Mutating a nanobody against an Endozoicomonas alkyl hydroperoxide reductase

A tryptophan in a loop, just ahead of a cysteine, is the most distinctive residue of this site on the Endozoicomonas alkyl hydroperoxide reductase. The binder is a nanobody, numbered sequentially rather than by an antibody scheme. All structures and outcomes here are computed predictions, and none comes from an experiment.

Target: MRRFISYPVMGLVLAAMLSACSQSEFTDSSGKGVNLNDDQGRWLALNIWADWCDPCREEIPELNAVYQSDAIRVLGYDFDNSQGAELDNKIAKLAIGFPVVTSSPIDNLKTQTPQVLPATFIINPQGQLVETLYGPQTQNTIEQVIRKQQKKVTVGG

Starting nanobody: QVQLVESGGGLVQAGGSLRLSCAASGFTLSEYSTHWYRQAPGKEREWVAAIFASNGGTHYADSVKGRFTISRDNAKNTVYLQMNSLKPEDTAVYYCNVKRLNPEFRVTQYWGQGTQVTVSA

The predicted pose of the binder on its target:
């Protein structure tokens, strides 16, 4: 009787493979994973800001209101690509109430670094950039742009 | 013609002091936020200090707080970085950078050429 099947090696290989499949596109400043796409079908406003940028600072309350509505996702990115404690100090000082990603979204969005600040990327639920808004925005202007983009998808694609 | 020129670098022993200058010509420096960056050999450039145009507020990296002081002299169109209690770890090329938005929110920035600071043990 020499037919004992050994399966312990296959089980270990499968467990190792499963642990490698859960990495997000970005990490926010709190260490949480973030993706540009959204399984719940929400649109995303991704705001490029700087702490030395006066109109960026003036717009933050409007972006916080958009974020708090929970109808539209909001992410930030520091134009100066600050990290760690420097980034945390800027977020606190500007009273940013929405998540801030710690790596540049430019390559993922297949676009270029904006030459105007603030700049707001409008991103569909599939994670694709569909419009860039230049200069300070309000909650109303962001919501109107997204409604207009949603009409384009439902009427003619 | 726009220029941004750093000066005041050199060789100094640990515990010593240097004052870097960033002199602007062709534009008014007080309309810009001024930043100091540094880059050591084989390392990425790191931010050091800033003085903001809008409120004159000063900001420092944790590694230099209490040792470095940034200031601006509007009459000389010059920003200074006073560096005290220097350590070998402060050895780098120091760059001046200025940033602002023009009236149409376009980012305008200029870089200097850099000045070498070497701190010997």

In the starting model, that tryptophan, target Trp52, is surrounded by the nanobody's Phe52 from CDR2 and Lys99, Leu101 and Val107 from CDR3. Nanobody Phe105 and Val107 also form backbone hydrogen bonds with target Leu117 and Gln115, respectively. Each mutant is made from and compared with the incumbent, the best design so far, which is initially the starting nanobody.

F105V, in CDR3, scores far below the incumbent. Nanobody Phe105 rests against target Pro55 and Pro136, and with valine the complex can no longer be placed reliably. Aromatic faces pair well with proline rings, and valine is probably too short to reach both.

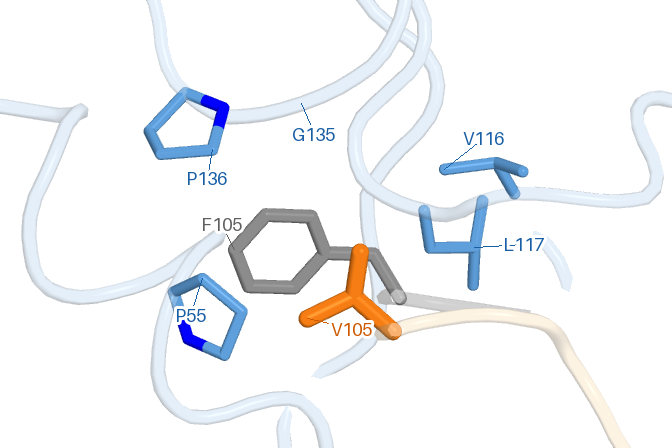
F105V near target Pro55, Leu117 and Pro136, with the old side chain gray, the new one orange and target residues blue. Throughout, dashed lines are the polar contacts of just the one model drawn; the text follows the consensus of the predictions, so the two can differ.

F52L, in CDR2, is predicted to be damaging. The nanobody's phenylalanine lies against target Asp51 and Trp52, while the leucine mutant has no dependable binding mode. Leucine is still hydrophobic, which suggests that the ring's size or flat shape matters here.

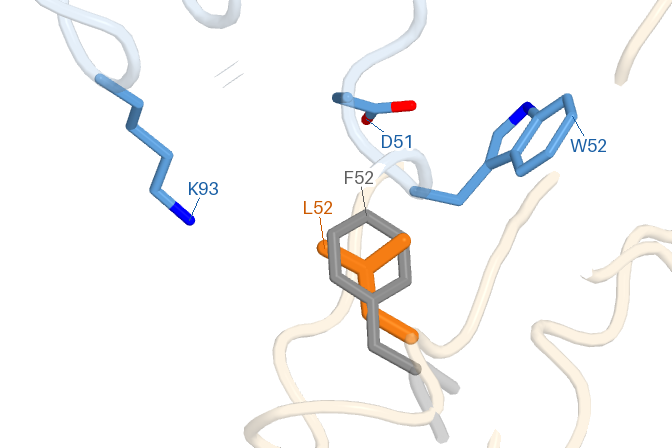
F52L beside target Asp51, Trp52 and Lys93.

L101V, in CDR3, scores above the incumbent and replaces it. The leucine touches target Trp52, Cys53 and Pro55. Valine keeps Trp52 and Cys53 but gives up Pro55, while nanobody Phe105 picks up target Gly135. The shorter side chain may let the loop settle more snugly.

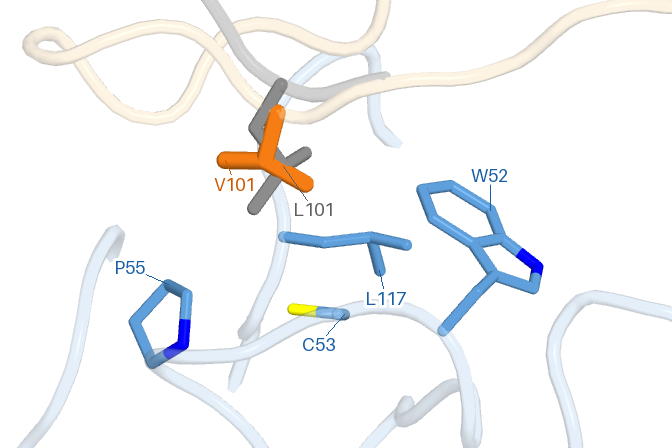
L101V next to target Trp52, Cys53 and Pro55.

Q109D, also in CDR3, is predicted to be severely damaging. The glutamine only grazes target Phe79, yet with aspartate the pose becomes uncertain. So light a contact hardly explains this, though a negative charge may be unwelcome on a site that already carries several acidic residues.

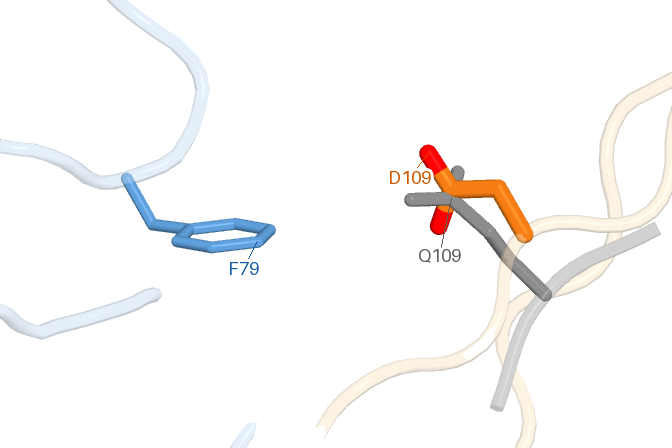
Q109D near target Phe79, with the mutant laid onto the earlier design's pose.

The CDR3 mutation P103S is predicted to be advantageous and is carried forward with L101V. Neither proline nor serine touches the target consistently, so contacts do not explain the gain. Removing proline's backbone constraint might help the loop position its neighboring residues.

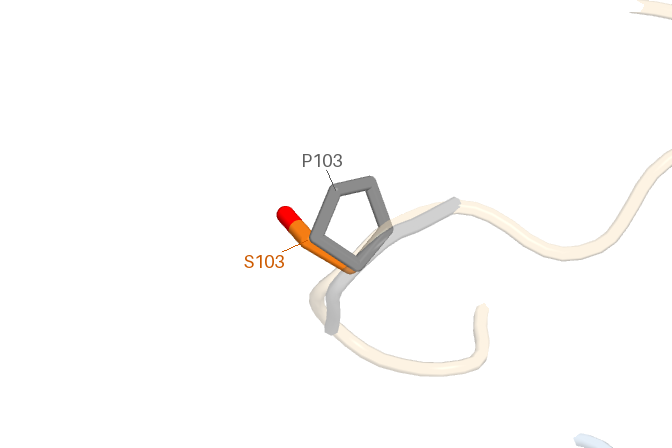
P103S, with no target residue close enough to draw.

F105S scores far below the new incumbent. Serine preserves the backbone hydrogen bond to target Leu117 but loses the ring's contacts with Pro55, Gly135 and Pro136. Taken with the valine mutant, this suggests that the position needs a large side chain to cover that patch, and that the backbone bond alone is insufficient.

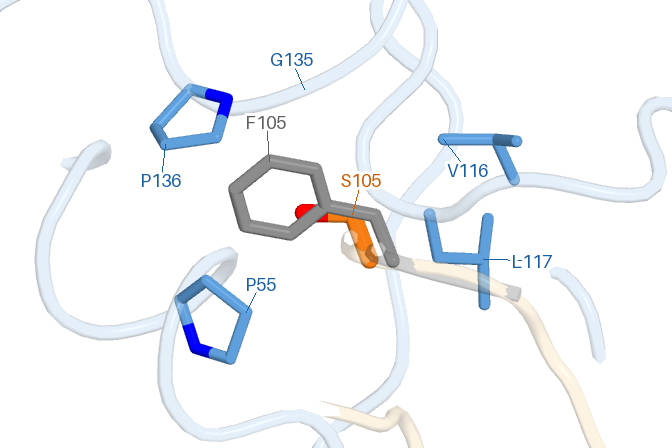
F105S among target Pro55, Leu117, Gly135 and Pro136.

With K99R in CDR3, the design falls far below the incumbent. Like the lysine, arginine lies against target Trp52. It also adds a salt bridge to target Asp80, and nanobody Val101 now reaches target Pro55. These contacts look favorable and do not account for the loss. Perhaps the broad guanidinium group fits awkwardly beside the tryptophan.

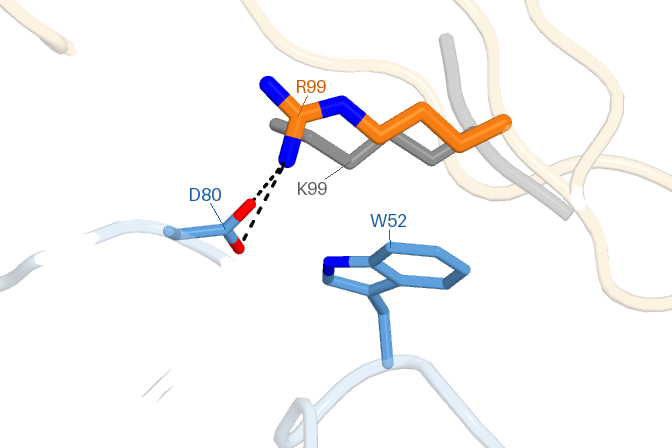
K99R with target Trp52 and Asp80.

E104L, in CDR3, is predicted to be damaging. The glutamate merely brushes target Val116, and leucine finds no lasting contact. One plausible reading is that the mutation trades a well-solvated charge for an exposed hydrophobic group and gets nothing back.

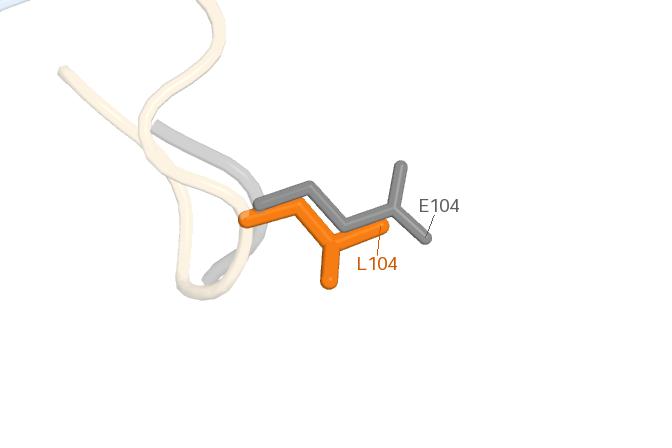
E104L, with no target residue near enough to be shown.

R100I, another CDR3 mutation, scores far below the incumbent. The arginine has only a glancing contact with target Trp52, but the isoleucine mutant has no well-defined pose. The contacts say little about why. Since the position lies between nanobody Lys99 and Val101, a beta-branched residue could disturb how both meet the tryptophan.

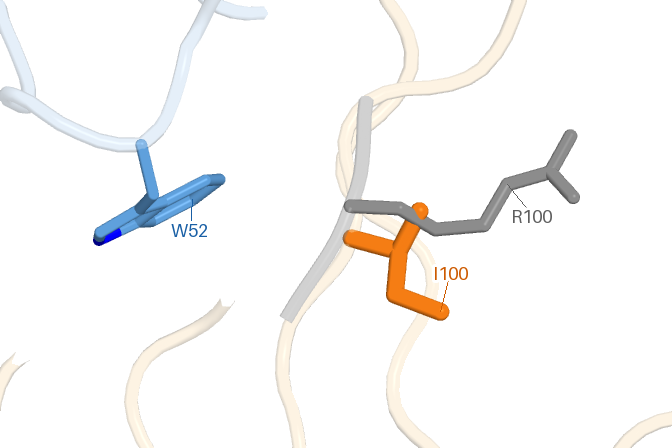
R100I close to target Trp52.

For K99A, the prediction is severe damage. Alanine removes the long chain that lies against target Trp52, along with its positive charge, and the model cannot settle on a placement. Either loss could be responsible, and this mutant does not separate them.

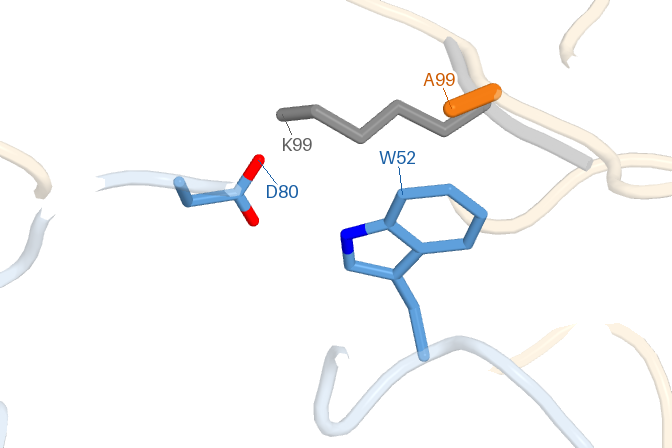
K99A by target Trp52 and Asp80, with the mutant overlaid on the earlier design's pose.

S54R, in CDR2, scores above the incumbent and joins L101V/P103S. The nanobody's serine forms a hydrogen bond with target Asp54, whereas arginine has no persistent partner, so the direct contacts do not explain the improvement. Longer-range attraction to the nearby target aspartates is one possibility.

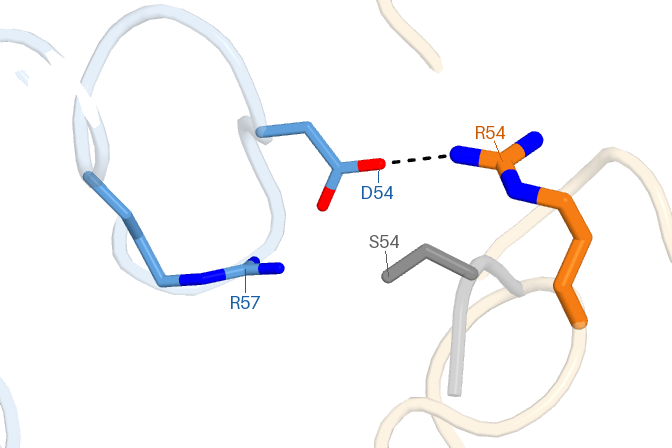
S54R in the vicinity of target Asp54 and Arg57.

V107G, in CDR3, is predicted to be severely damaging. In the incumbent, the valine nestles among target Trp52, Phe79, Gln115 and Leu117, with its backbone hydrogen-bonded to Gln115. With glycine, no trustworthy pose emerges. Deleting the side chain probably empties a largely hydrophobic niche and loosens the backbone that makes the bond.

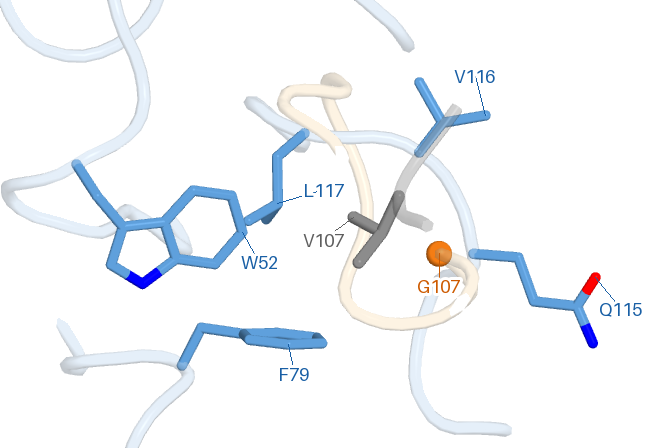
V107G amid target Trp52, Phe79, Gln115 and Leu117, with the mutant placed on the earlier design's pose.

K99H lands far below the incumbent. By this stage, nanobody Lys99 both touches target Trp52 and forms a salt bridge with Asp80, while histidine leaves the binding mode unresolved. Being shorter and mostly uncharged at neutral pH, histidine is unlikely to fill both roles.

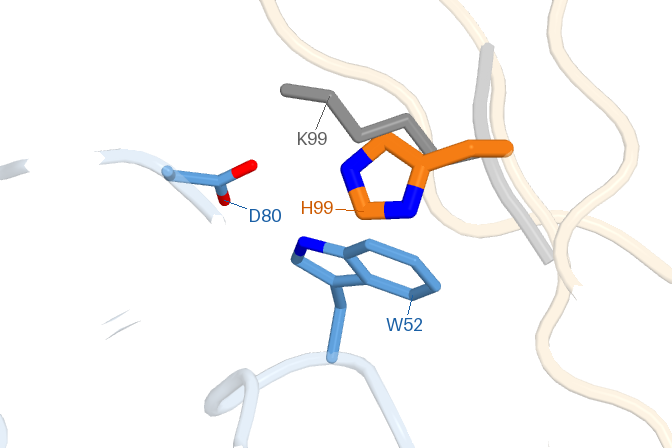
K99H near target Trp52 and Asp80, with the mutant superposed on the earlier design's pose.

The CDR1 mutation S33F is predicted to be highly damaging. The serine sits just within reach of target Trp52. Phenylalanine instead meets target Val116 and Leu117, with the nanobody in a different pose. The ring likely has no room in the original arrangement, so its new contacts come at the expense of the old fit.

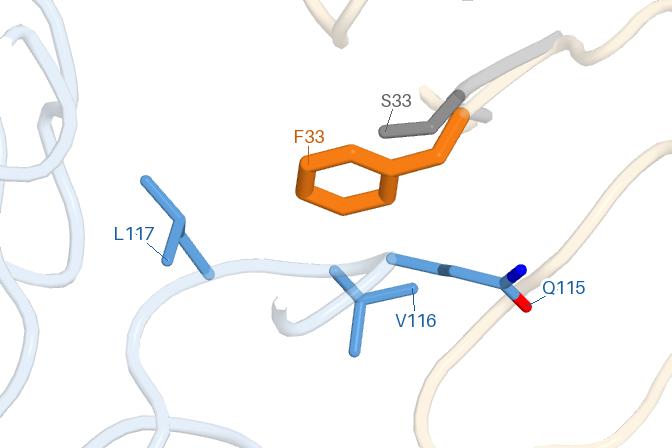
S33F with target Gln115, Val116 and Leu117, the old binder laid onto the new pose.

K99R, now on the S54R/L101V/P103S background, scores below the incumbent, though by less than before. Lysine and arginine both contact target Trp52 and form a salt bridge with Asp80, so the contacts do not distinguish them. With alanine and histidine also falling short, the position seems to need lysine's slender shape as well as its reach and charge.

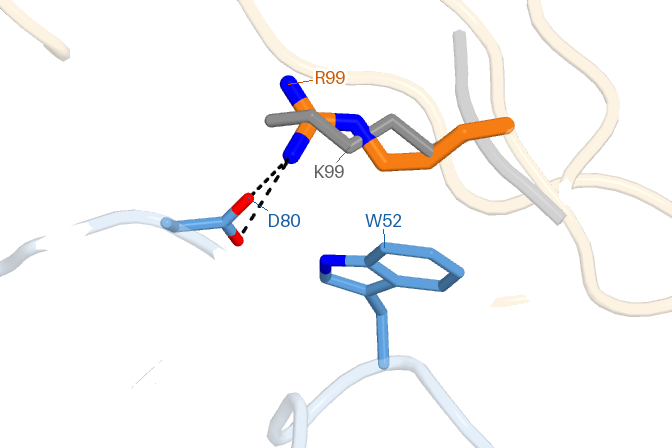
K99R on the updated background, beside target Trp52 and Asp80.

The best design overall is S54R/L101V/P103S, which scores far above the starting nanobody and has a confidently predicted interface.

Final nanobody: QVQLVESGGGLVQAGGSLRLSCAASGFTLSEYSTHWYRQAPGKEREWVAAIFARNGGTHYADSVKGRFTISRDNAKNTVYLQMNSLKPEDTAVYYCNVKRVNSEFRVTQYWGQGTQVTVSA

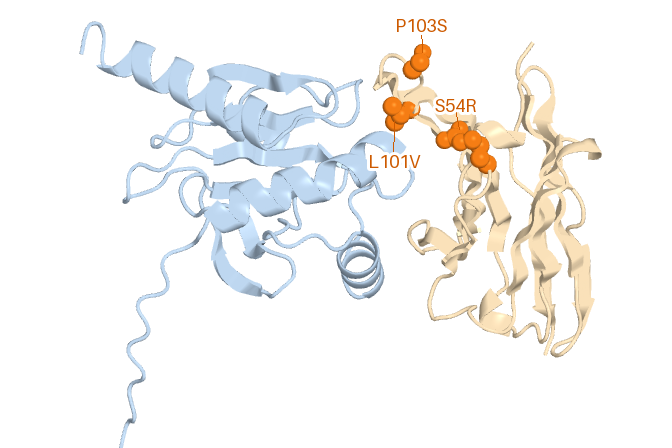
The final complex, with the target pale blue, the nanobody pale orange and the side chains that differ from the start as orange spheres.

What the predictions favor is a close fit around target Trp52. On the nanobody, that means an aromatic ring at 52, a compact hydrophobic residue such as valine at 101, and lysine at 99, which also pairs with target Asp80. Val107 fills the niche between target Trp52, Phe79 and Leu117, and Phe105 covers target Pro55, Gly135 and Pro136, while their backbones bond to target Gln115 and Leu117. Nanobody His35 also touches the tryptophan, Trp47 lies against target Glu86, and His59 hydrogen-bonds to target Lys93, but those positions are untested.

Away from the direct contacts, the predictions prefer arginine at nanobody position 54 and serine at 103, for reasons that remain uncertain. They argue against shrinking Phe52, Phe105 or Val107, replacing Lys99 even with arginine, and putting a bulky ring at 33. They also disfavor isoleucine at 100, leucine at 104 and aspartate at 109, although the original residues there hardly touch the target.